# Fitting an antibody to an acidic surface with a hydrophobic patch

The site on this phosphopantetheine-binding protein from Rhodococcus sp. BP22 poses a mixed chemical problem. Acidic side chains and exposed backbone need polar partners to replace the water a binder displaces, while the neighbouring phenylalanine, leucine and valine offer oily surface to bury.

Target sequence: PELGRKSEFRSPETVQQQKIADVFTELLDGRRIGIDESFFDLGGNSLVATRLVARVNAELGTGLRVLDLFEAPTIEELALRAESSEARGVRPVLGVVERPSVIPLS

Starting antibody Fv: VH: QVQLQESGPGLVKPSETLSLTCTVSGGSLRGYRWSWIRQPPGKGLEWIGYILYRGYTNYNPSLKSRVTISVDTAKNQFSLNLNSVTAADTAVYYCARTPGRSRRRRPYGLPFDVWGQGTPVTVSS VL: DIVMTQSPLSLPVTPGEPASMSCRSSQSPPLLRLLLRPDWYLQKPGQSPQLLIYLTSNRASGVSDRFSGSGSGTNFTLKISRVEAEDVGVYYCMQNLEGPPTFGPGTKVDIK

Structure prediction before any mutation:
């Protein structure tokens, strides 16, 4: 069988993973971050976690909670959690949507 | 099974650098946080910092300006340097490991599951 | 930093009797209180600390079922159902959820 552990650096493999990786890199001091490395092992804390979740939700149109990051603290795990997230908190439209001048009022 | 053993000088002069090495046997460095923890005589435990296999470090803010932790993967060792020591740095120094938060079953902080024997260090003129 | 406190600091015990000690965390954001699951360590005289209980209530490998942990939020308890002479030592609780890992001051258990 294949090796049972991931011992090499792992780059993002999907568009969602790449978007999450970009947020990780921005909020954690600028190093290459493998998709199997934990936000909290790399210096993340609950304040930065709140910012990360908000940014990921905006980028992906998802409803992740900060608890989701504590339970799924790697890029690859959070991406899986994000795929199953349907909710958007208190904003029922897709992410933050400004009202364009041409959208009819019902 | 995995064992950790501290080594280094037991006596250090004030203002000098305390240097200790932890040798890891029976297991890989990958996947764990490798910590230094100290205990002054008759007192409690204070975490100093950890290093990951790939070199990322995280230090106790109370000590950060004086602490460097490094890893030597060829020797399966990690080391502590504590600069500018004073009598307040007299303690038993332990190395210990914690599973990394990237391992399965990981949403919460994880324990120091393996400890070294500890090495006493006295800072004295 | 999350401050861990322990009570009592000294606990004289009689072999064969139960014993109980507590650990409390400082005020934390509500999410951190939801996720806090301290570990417990025993440091026997002259020895390094050894893991006893992890994540509030799970016994480490080889630990007697006389030990049990419980609690939630900011309040946690370690119990010994029947104290034995070998249980003497200092019991530390520790959090490793947020910021630097921090230990409580310890509960010193002695035979009276």
């Amino acid at each position: 069988p294949e090796l049972g552990r991931k011992s090499e650096f792992r780059s993002p493999e999907t568009v969602q993973q790449q978007k999450i990786a970009d947020v990780f890199t921005e909020l954690l001091d600028g190093r290459r971050i493998g998709i199997d490395e934990s936000f909290f092992d790399l210096g993340g804390n609950s304040l930065v976690a709140t910012r990360l979740v908000a940014r990921v939700n905006a980028e992906l149109g998802t409803g992740l909670r900060v608890l989701d990051l504590f339970e799924a603290p790697t890029i690859e795990e959070l991406a899986l959690r994000a795929e199953s997230s349907e909710a958007r908190g208190v904003r029922p439209v897709l992410g933050v949507v400004e009202r364009p001048s041409v959208i009819p009022l019902s | 099974q995995v064992q950790l053993q501290e080594s280094g000088p037991g006596l250090v002069k004030p203002s000098e650098t305390l240097s200790l090495t932890c040798t890891v046997s029976g297991g890989s460095l990958r996947g764990y946080r490798w910590s230094w923890i100290r205990q002054p005589p008759g007192k409690g435990l204070e975490w100093i910092g950890y290093i990951l296999y790939r070199g990322y470090t995280n230090y106790n803010p109370s000590l950060k300006s004086r602490v460097t932790i490094s890893v030597d993967t060829a020797k399966n060792q990690f080391s502590l340097n504590l600069n500018s020591v004073t009598a307040a740095d007299t303690a038993v120094y332990y190395c210990a490991r914690t599973p990394g938060r990237s391992r399965r079953r990981r949403p919460y902080g994880l324990p120091f599951d393996v400890w070294g024997q500890g090495t006493p260090v006295t800072v004295s003129s | 930093d999350i401050v861990m406190t322990q009570s009592p600091l000294s606990l004289p015990v009689t072999p064969g009797e139960p014993a109980s000690m507590s650990c409390r965390s400082s005020q934390s954001p509500p999410l951190l209180r939801l996720l806090l699951r301290p570990d417990w360590y025993l440091q026997k005289p002259g020895q390094s600390p050894q893991l006893l209980i992890y994540l509030t209530s799970n016994r480490a490998s080889g630990v007697s079922d006389r030990f049990s942990g419980s609690g939630s939020g900011t309040n946690f308890t370690l119990k010994i159902s029947r104290v034995e002479a070998e249980d003497v030592g200092v019991y530390y609780c520790m959090q490793n959820l947020e910021g630097p890992p921090t230990f409580g001051p310890g509960t010193k258990v002695d035979i009276k």

All structures and binding outcomes here are computer predictions, not measurements. Numbering is sequential along each chain. Binder residues are marked VH or VL, and other numbered residues belong to the target. Each variant is built on and compared with the running best, initially the starting design.

## 1. What comes of VH arginine 101 to isoleucine with VL leucine 31 to isoleucine?

This variant is expected to be a weaker binder. VH Arg101 rests against target Phe40 and hydrogen-bonds through its backbone to Asp41, while VL Leu31 covers Val66 and Phe70. Both isoleucines only graze the target, and the pose shifts. Branching near the backbone may fit poorly, but neither substitution can be blamed alone.

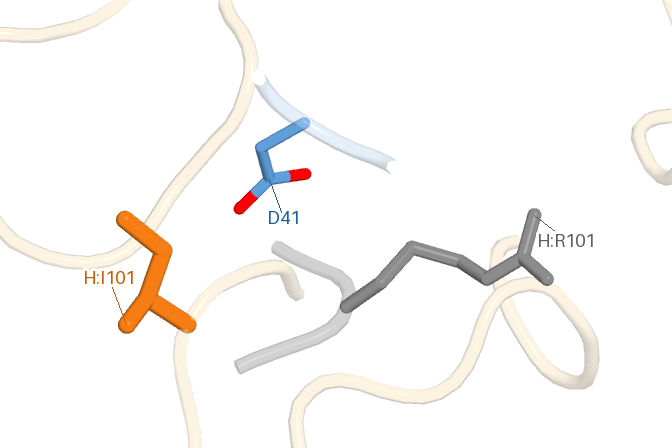
VH arginine 101 (gray) to isoleucine (orange) near target Asp41 (blue), with the old binder overlaid on the new pose. Here and below, any dashes link polar atoms that lie close in one sampled model; the description keeps to bonds found in a majority of the models.

## 2. How does VH arginine 101 to leucine fare alone?

It too is expected to bind more weakly. Leucine keeps both the Phe40 contact and the backbone bond to Asp41, although the pose moves. These contacts do not explain the result, but losing a positive charge near an acidic surface may matter.

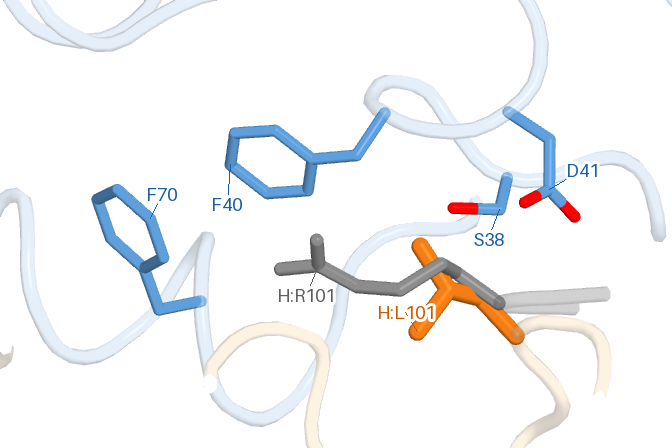
VH arginine 101 to leucine among target Ser38, Phe40, Asp41 and Phe70.

## 3. What about VH tyrosine 56 to glutamate with VH tyrosine 108 to arginine?

A far weaker binder is expected. VH Tyr56 lies against Arg31, Asp41 and Leu42 and bonds to the target backbone, whereas VH Tyr108 has no steady partner. The variant cannot be placed reliably, so repulsion between glutamate and Asp41 is only a guess.

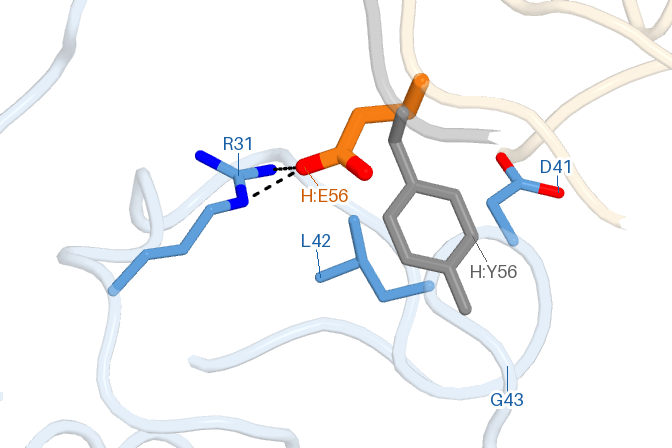
VH tyrosine 56 to glutamate, with target Arg31, Asp41, Leu42 and Gly43.

## 4. What follows from VH proline 107 to alanine with VL glutamate 98 to aspartate?

The variant is expected to be a stronger binder and becomes the running best. Alanine gives up proline's contacts with Phe70 and Glu71. The shorter VL Asp98 leaves Asn45 but keeps hydrogen bonds to the backbone and side chain of Ser46, and VH Arg54 trades Glu8 for Glu37. The contacts offer no clear reason for the gain.

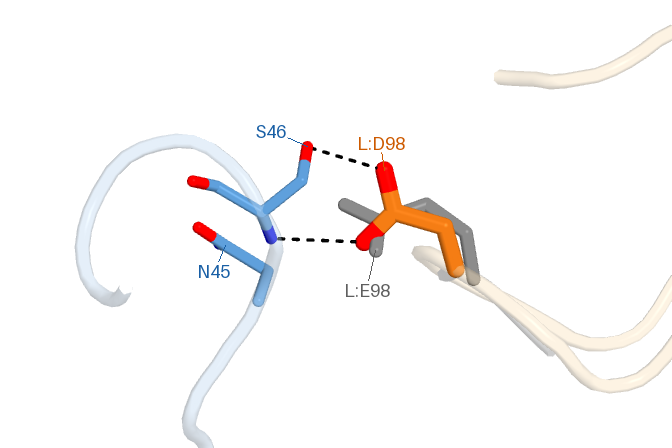
VL glutamate 98 to aspartate beside target Asn45 and Ser46.

## 5. How do VH tyrosine 56 to arginine and VL leucine 35 to histidine fare?

The pair is expected to make a weaker binder. VH Arg56 bonds to the backbone of Leu28 and Leu42 but loses tyrosine's packing against Arg31 and Gly43. In the shifted pose, VL His35 lacks leucine's contacts with Leu67 and Phe70, perhaps because a polar ring suits that oily patch poorly.

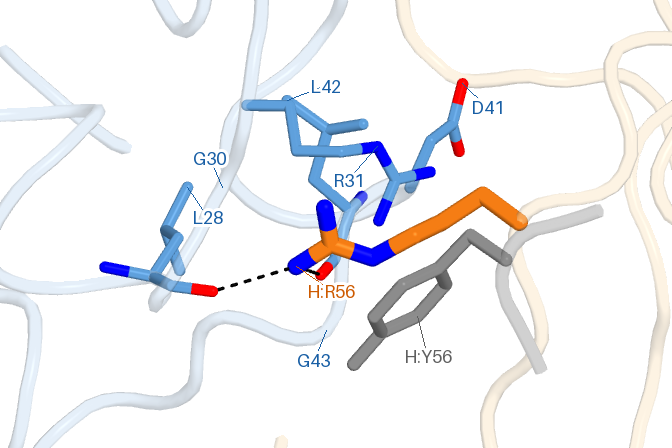
VH tyrosine 56 to arginine near target Leu28, Arg31, Leu42 and Gly43.

## 6. What about VL threonine 56 to asparagine with VL aspartate 98 to proline?

Expected binding is far weaker. VL Thr56 has no consistent target contact, but VL Asp98 holds Ser46 through hydrogen bonds that a proline side chain cannot make. That loss is a plausible cause, though no dependable pose emerges to check it.

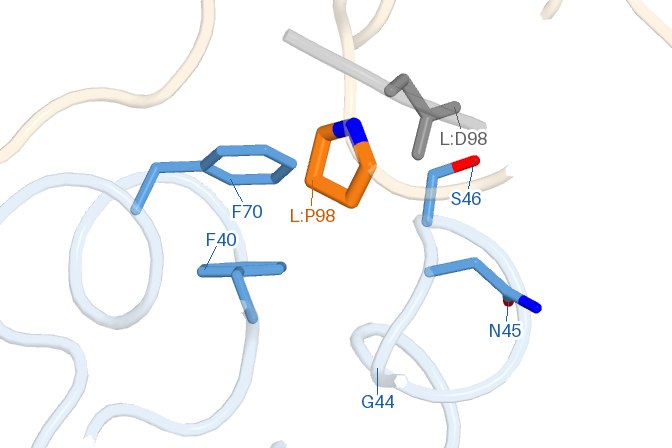
VL aspartate 98 to proline, with target Gly44, Asn45 and Ser46.

## 7. What comes of VH tyrosine 56 to proline with VH alanine 107 to proline?

A stronger binder is expected, and both substitutions carry forward. VH Pro56 still nestles against Arg31 and Leu42, without tyrosine's hydrogen bond, and the restored VH Pro107 regains Phe70 and Glu71. VH Tyr50 adds contact with Asp41 and a bond to the Phe40 backbone. The compact rings may seat the loops better, but their contributions cannot be separated.

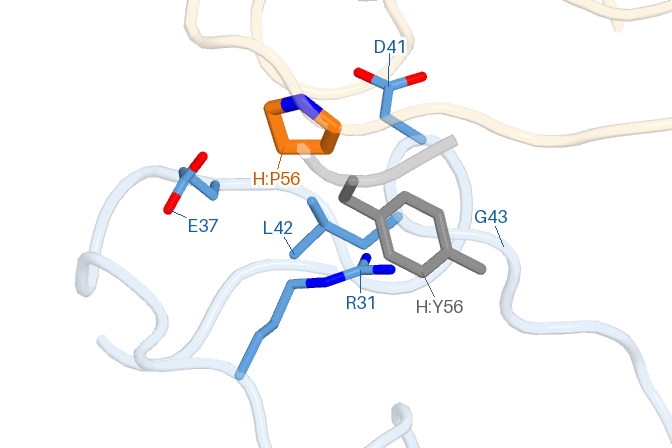
VH tyrosine 56 to proline near target Arg31, Asp41 and Leu42.

## 8. What does VH tyrosine 108 to proline do?

It is expected to give a stronger binder, the new running best. Where tyrosine had no steady contact, proline just brushes Phe70. Its neighbours change more: VH Arg101 leaves Phe40 for Pro73 and the Phe70 backbone, VH Ser102 gains Glu37, and VH Pro107 releases Phe70. Because proline restricts backbone rotation, the benefit probably comes from shaping CDR-H3, the third heavy-chain binding loop.

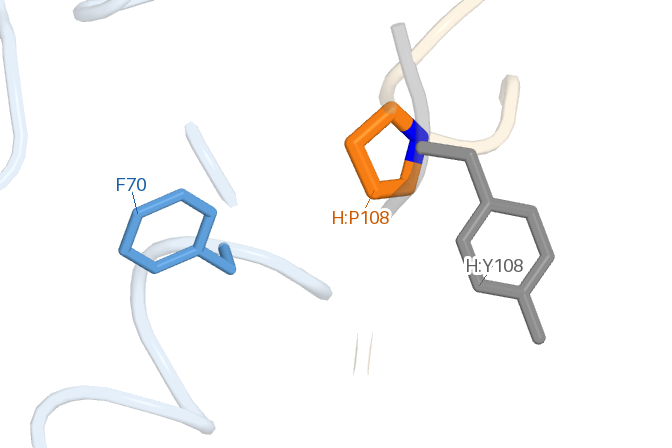
VH tyrosine 108 to proline beside target Phe70.

## 9. How do VH tyrosine 50 to arginine and VH proline 56 to alanine fare?

This variant is expected to be a much weaker binder. VH Arg50 forms a salt bridge with Asp41 in place of tyrosine's bonds to the Phe40 and Asp41 backbone. VH Ala56 loses Arg31 and scarcely reaches Leu42. The pose shifts and VH Arg101 loses its Asp41 bond, so the new charge pair apparently cannot repay the losses.

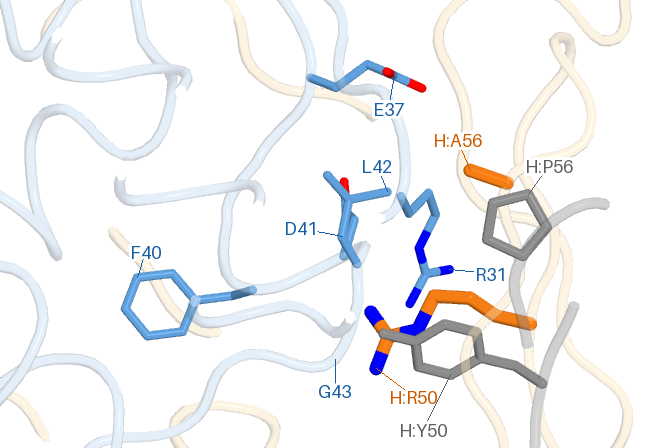
VH tyrosine 50 to arginine and proline 56 to alanine, with target Arg31, Phe40, Asp41 and Leu42.

## 10. What follows from VH asparagine 58 to glutamine with VH glycine 100 to arginine?

The expectation is a far weaker binder. VH Gln58 stays against Gly43 and adds a bond to the Leu42 backbone, while VH Arg100 forms a salt bridge with Asp41, which glycine hardly touched. However, VH Ser102 loses its bonds to Asp41 and the Ser38 backbone. The bulky arginine may displace a better-fitted partner.

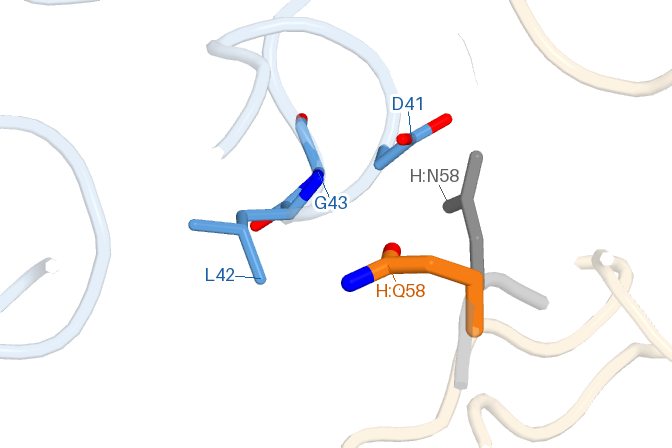
VH asparagine 58 to glutamine near target Asp41, Leu42 and Gly43.

## 11. What does VL glycine 99 to leucine do?

Binding is expected to be much weaker. Glycine skims Asn45, and leucine merely skims Gly43. The pose moves, and despite new hydrogen bonds elsewhere, VH Tyr50 loses its Phe40 bond and Asp41 packing while VH Pro56 leaves Arg31. Glycine's small size or backbone freedom seems to help the binder sit in place.

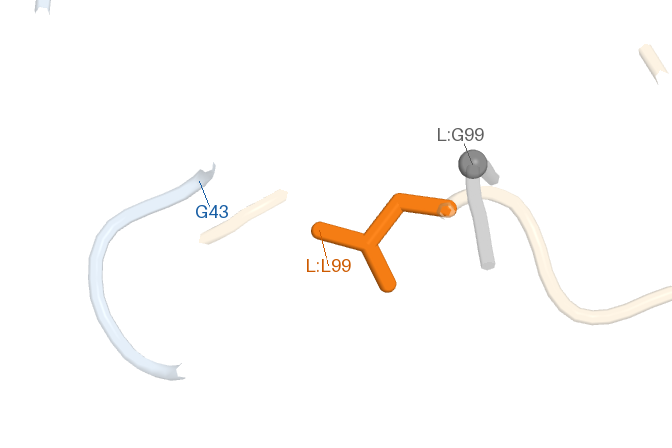
VL glycine 99 to leucine beside target Gly43.

## 12. What about VH arginine 105 to histidine with VL leucine 35 to serine?

Together they are expected to yield a far weaker binder. VH His105 loses arginine's marginal contact with Glu77, VL Ser35 loses leucine's packing against Leu67 and Phe70, and the pose shifts. Serine is probably too small and polar for that patch, though the lost positive charge may also count.

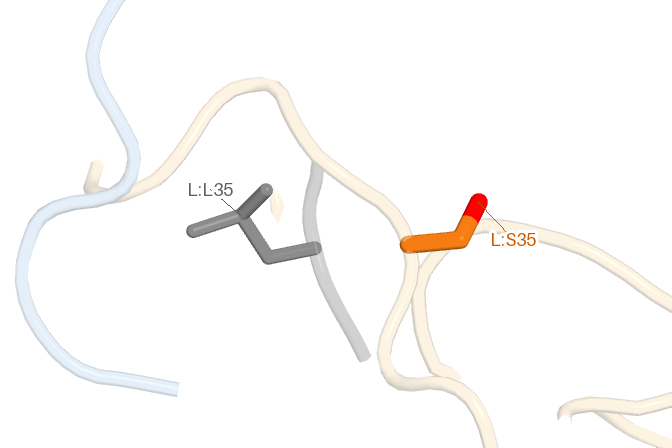
VL leucine 35 to serine, with the old binder overlaid on the new pose and no target residue near enough to draw.

## 13. What comes of VH arginine 54 to histidine with VL glycine 99 to arginine?

A weaker binder is expected. The salt bridge from VH Arg54 to Glu37 becomes a hydrogen bond from histidine, which is usually neutral. VL Arg99 exchanges glycine's light touch on Asn45 for a bond to the Gly43 backbone. The cost could lie in the lost charge pair, the lost glycine or both.

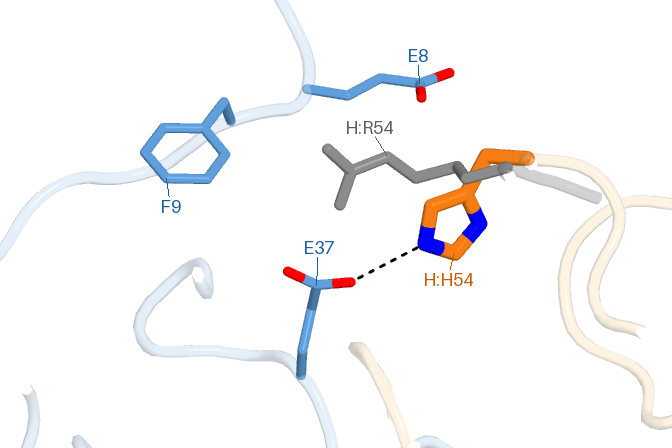
VH arginine 54 to histidine near target Glu8, Phe9 and Glu37.

## 14. How do VH tyrosine 50 to methionine and VH serine 102 to aspartate fare?

The result is expected to be a much weaker binder. Methionine still touches Asp41 but has no hydroxyl to bond to the target backbone. VH Asp102 loses serine's contacts with Glu37, Ser38 and Asp41 as the pose shifts, plausibly because the target's acids repel it.

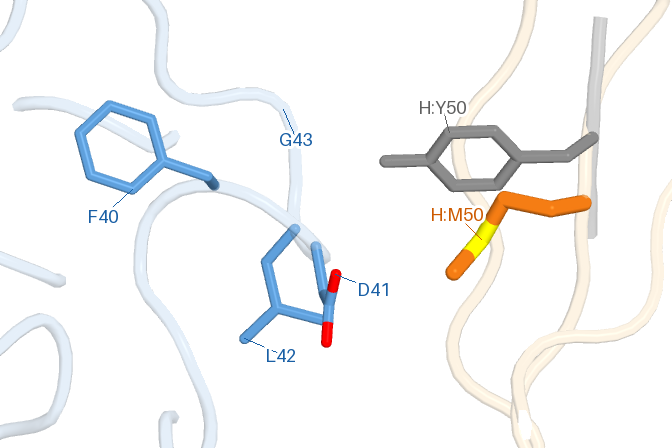
VH tyrosine 50 to methionine, with target Phe40, Asp41, Leu42 and Gly43.

## 15. What does VH proline 108 to leucine do?

This substitution is expected to make a far weaker binder. Leucine loses the faint Phe70 contact, and VH Arg101 abandons Pro73 and the Phe70 backbone for Phe40, its partner alongside VH Tyr108. That reversal supports the inference that proline acts through loop shape.

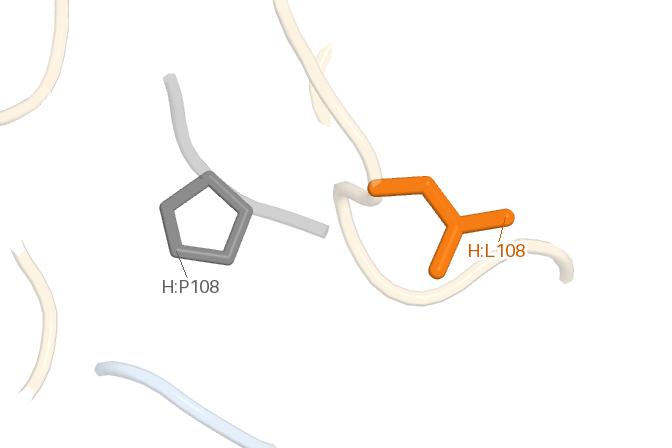
VH proline 108 to leucine, with the old binder overlaid on the new pose and no target residue near enough to draw.

## What this target wants from a binder

Variant 8 is the overall best and is expected to be a far stronger binder than the start. It carries VH tyrosine 56 to proline, VH tyrosine 108 to proline and VL glutamate 98 to aspartate.

Final sequence: VH: QVQLQESGPGLVKPSETLSLTCTVSGGSLRGYRWSWIRQPPGKGLEWIGYILYRGPTNYNPSLKSRVTISVDTAKNQFSLNLNSVTAADTAVYYCARTPGRSRRRRPPGLPFDVWGQGTPVTVSS VL: DIVMTQSPLSLPVTPGEPASMSCRSSQSPPLLRLLLRPDWYLQKPGQSPQLLIYLTSNRASGVSDRFSGSGSGTNFTLKISRVEAEDVGVYYCMQNLDGPPTFGPGTKVDIK

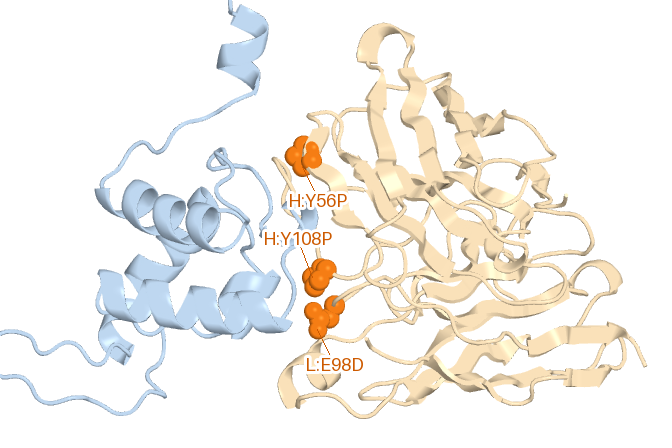
The final complex, with the target pale blue, the binder pale orange and the substituted side chains as orange spheres.

The predictions favor a closely fitted polar network around target Asp41: a salt bridge from VH Arg33, packing from VH Leu52, and hydrogen bonds from VH Tyr50, the small VH Ser102 and the VH Arg101 backbone. Nearby, positive VH Arg30 and VH Arg54 pair with Glu8 and Glu37.

They also favor hydrophobic side chains over target Val66, Leu67 and Phe70, supplied by VL leucines 31, 32, 35 and 97, and a hydrogen-bond acceptor, VL Asp98, at Ser46. Compact VH Pro56 fits against Arg31 and Leu42. VH Pro108 and VL Gly99 hardly touch the target, yet replacing either with leucine sharply weakens predicted binding.

Although paired substitutions leave the blame uncertain, the predictions disfavor polar residues at VL position 35, acids at VH positions 56 and 102, and replacing VH Tyr50. They likewise discourage adding salt bridges to Asp41 at the expense of its existing hydrogen bonds.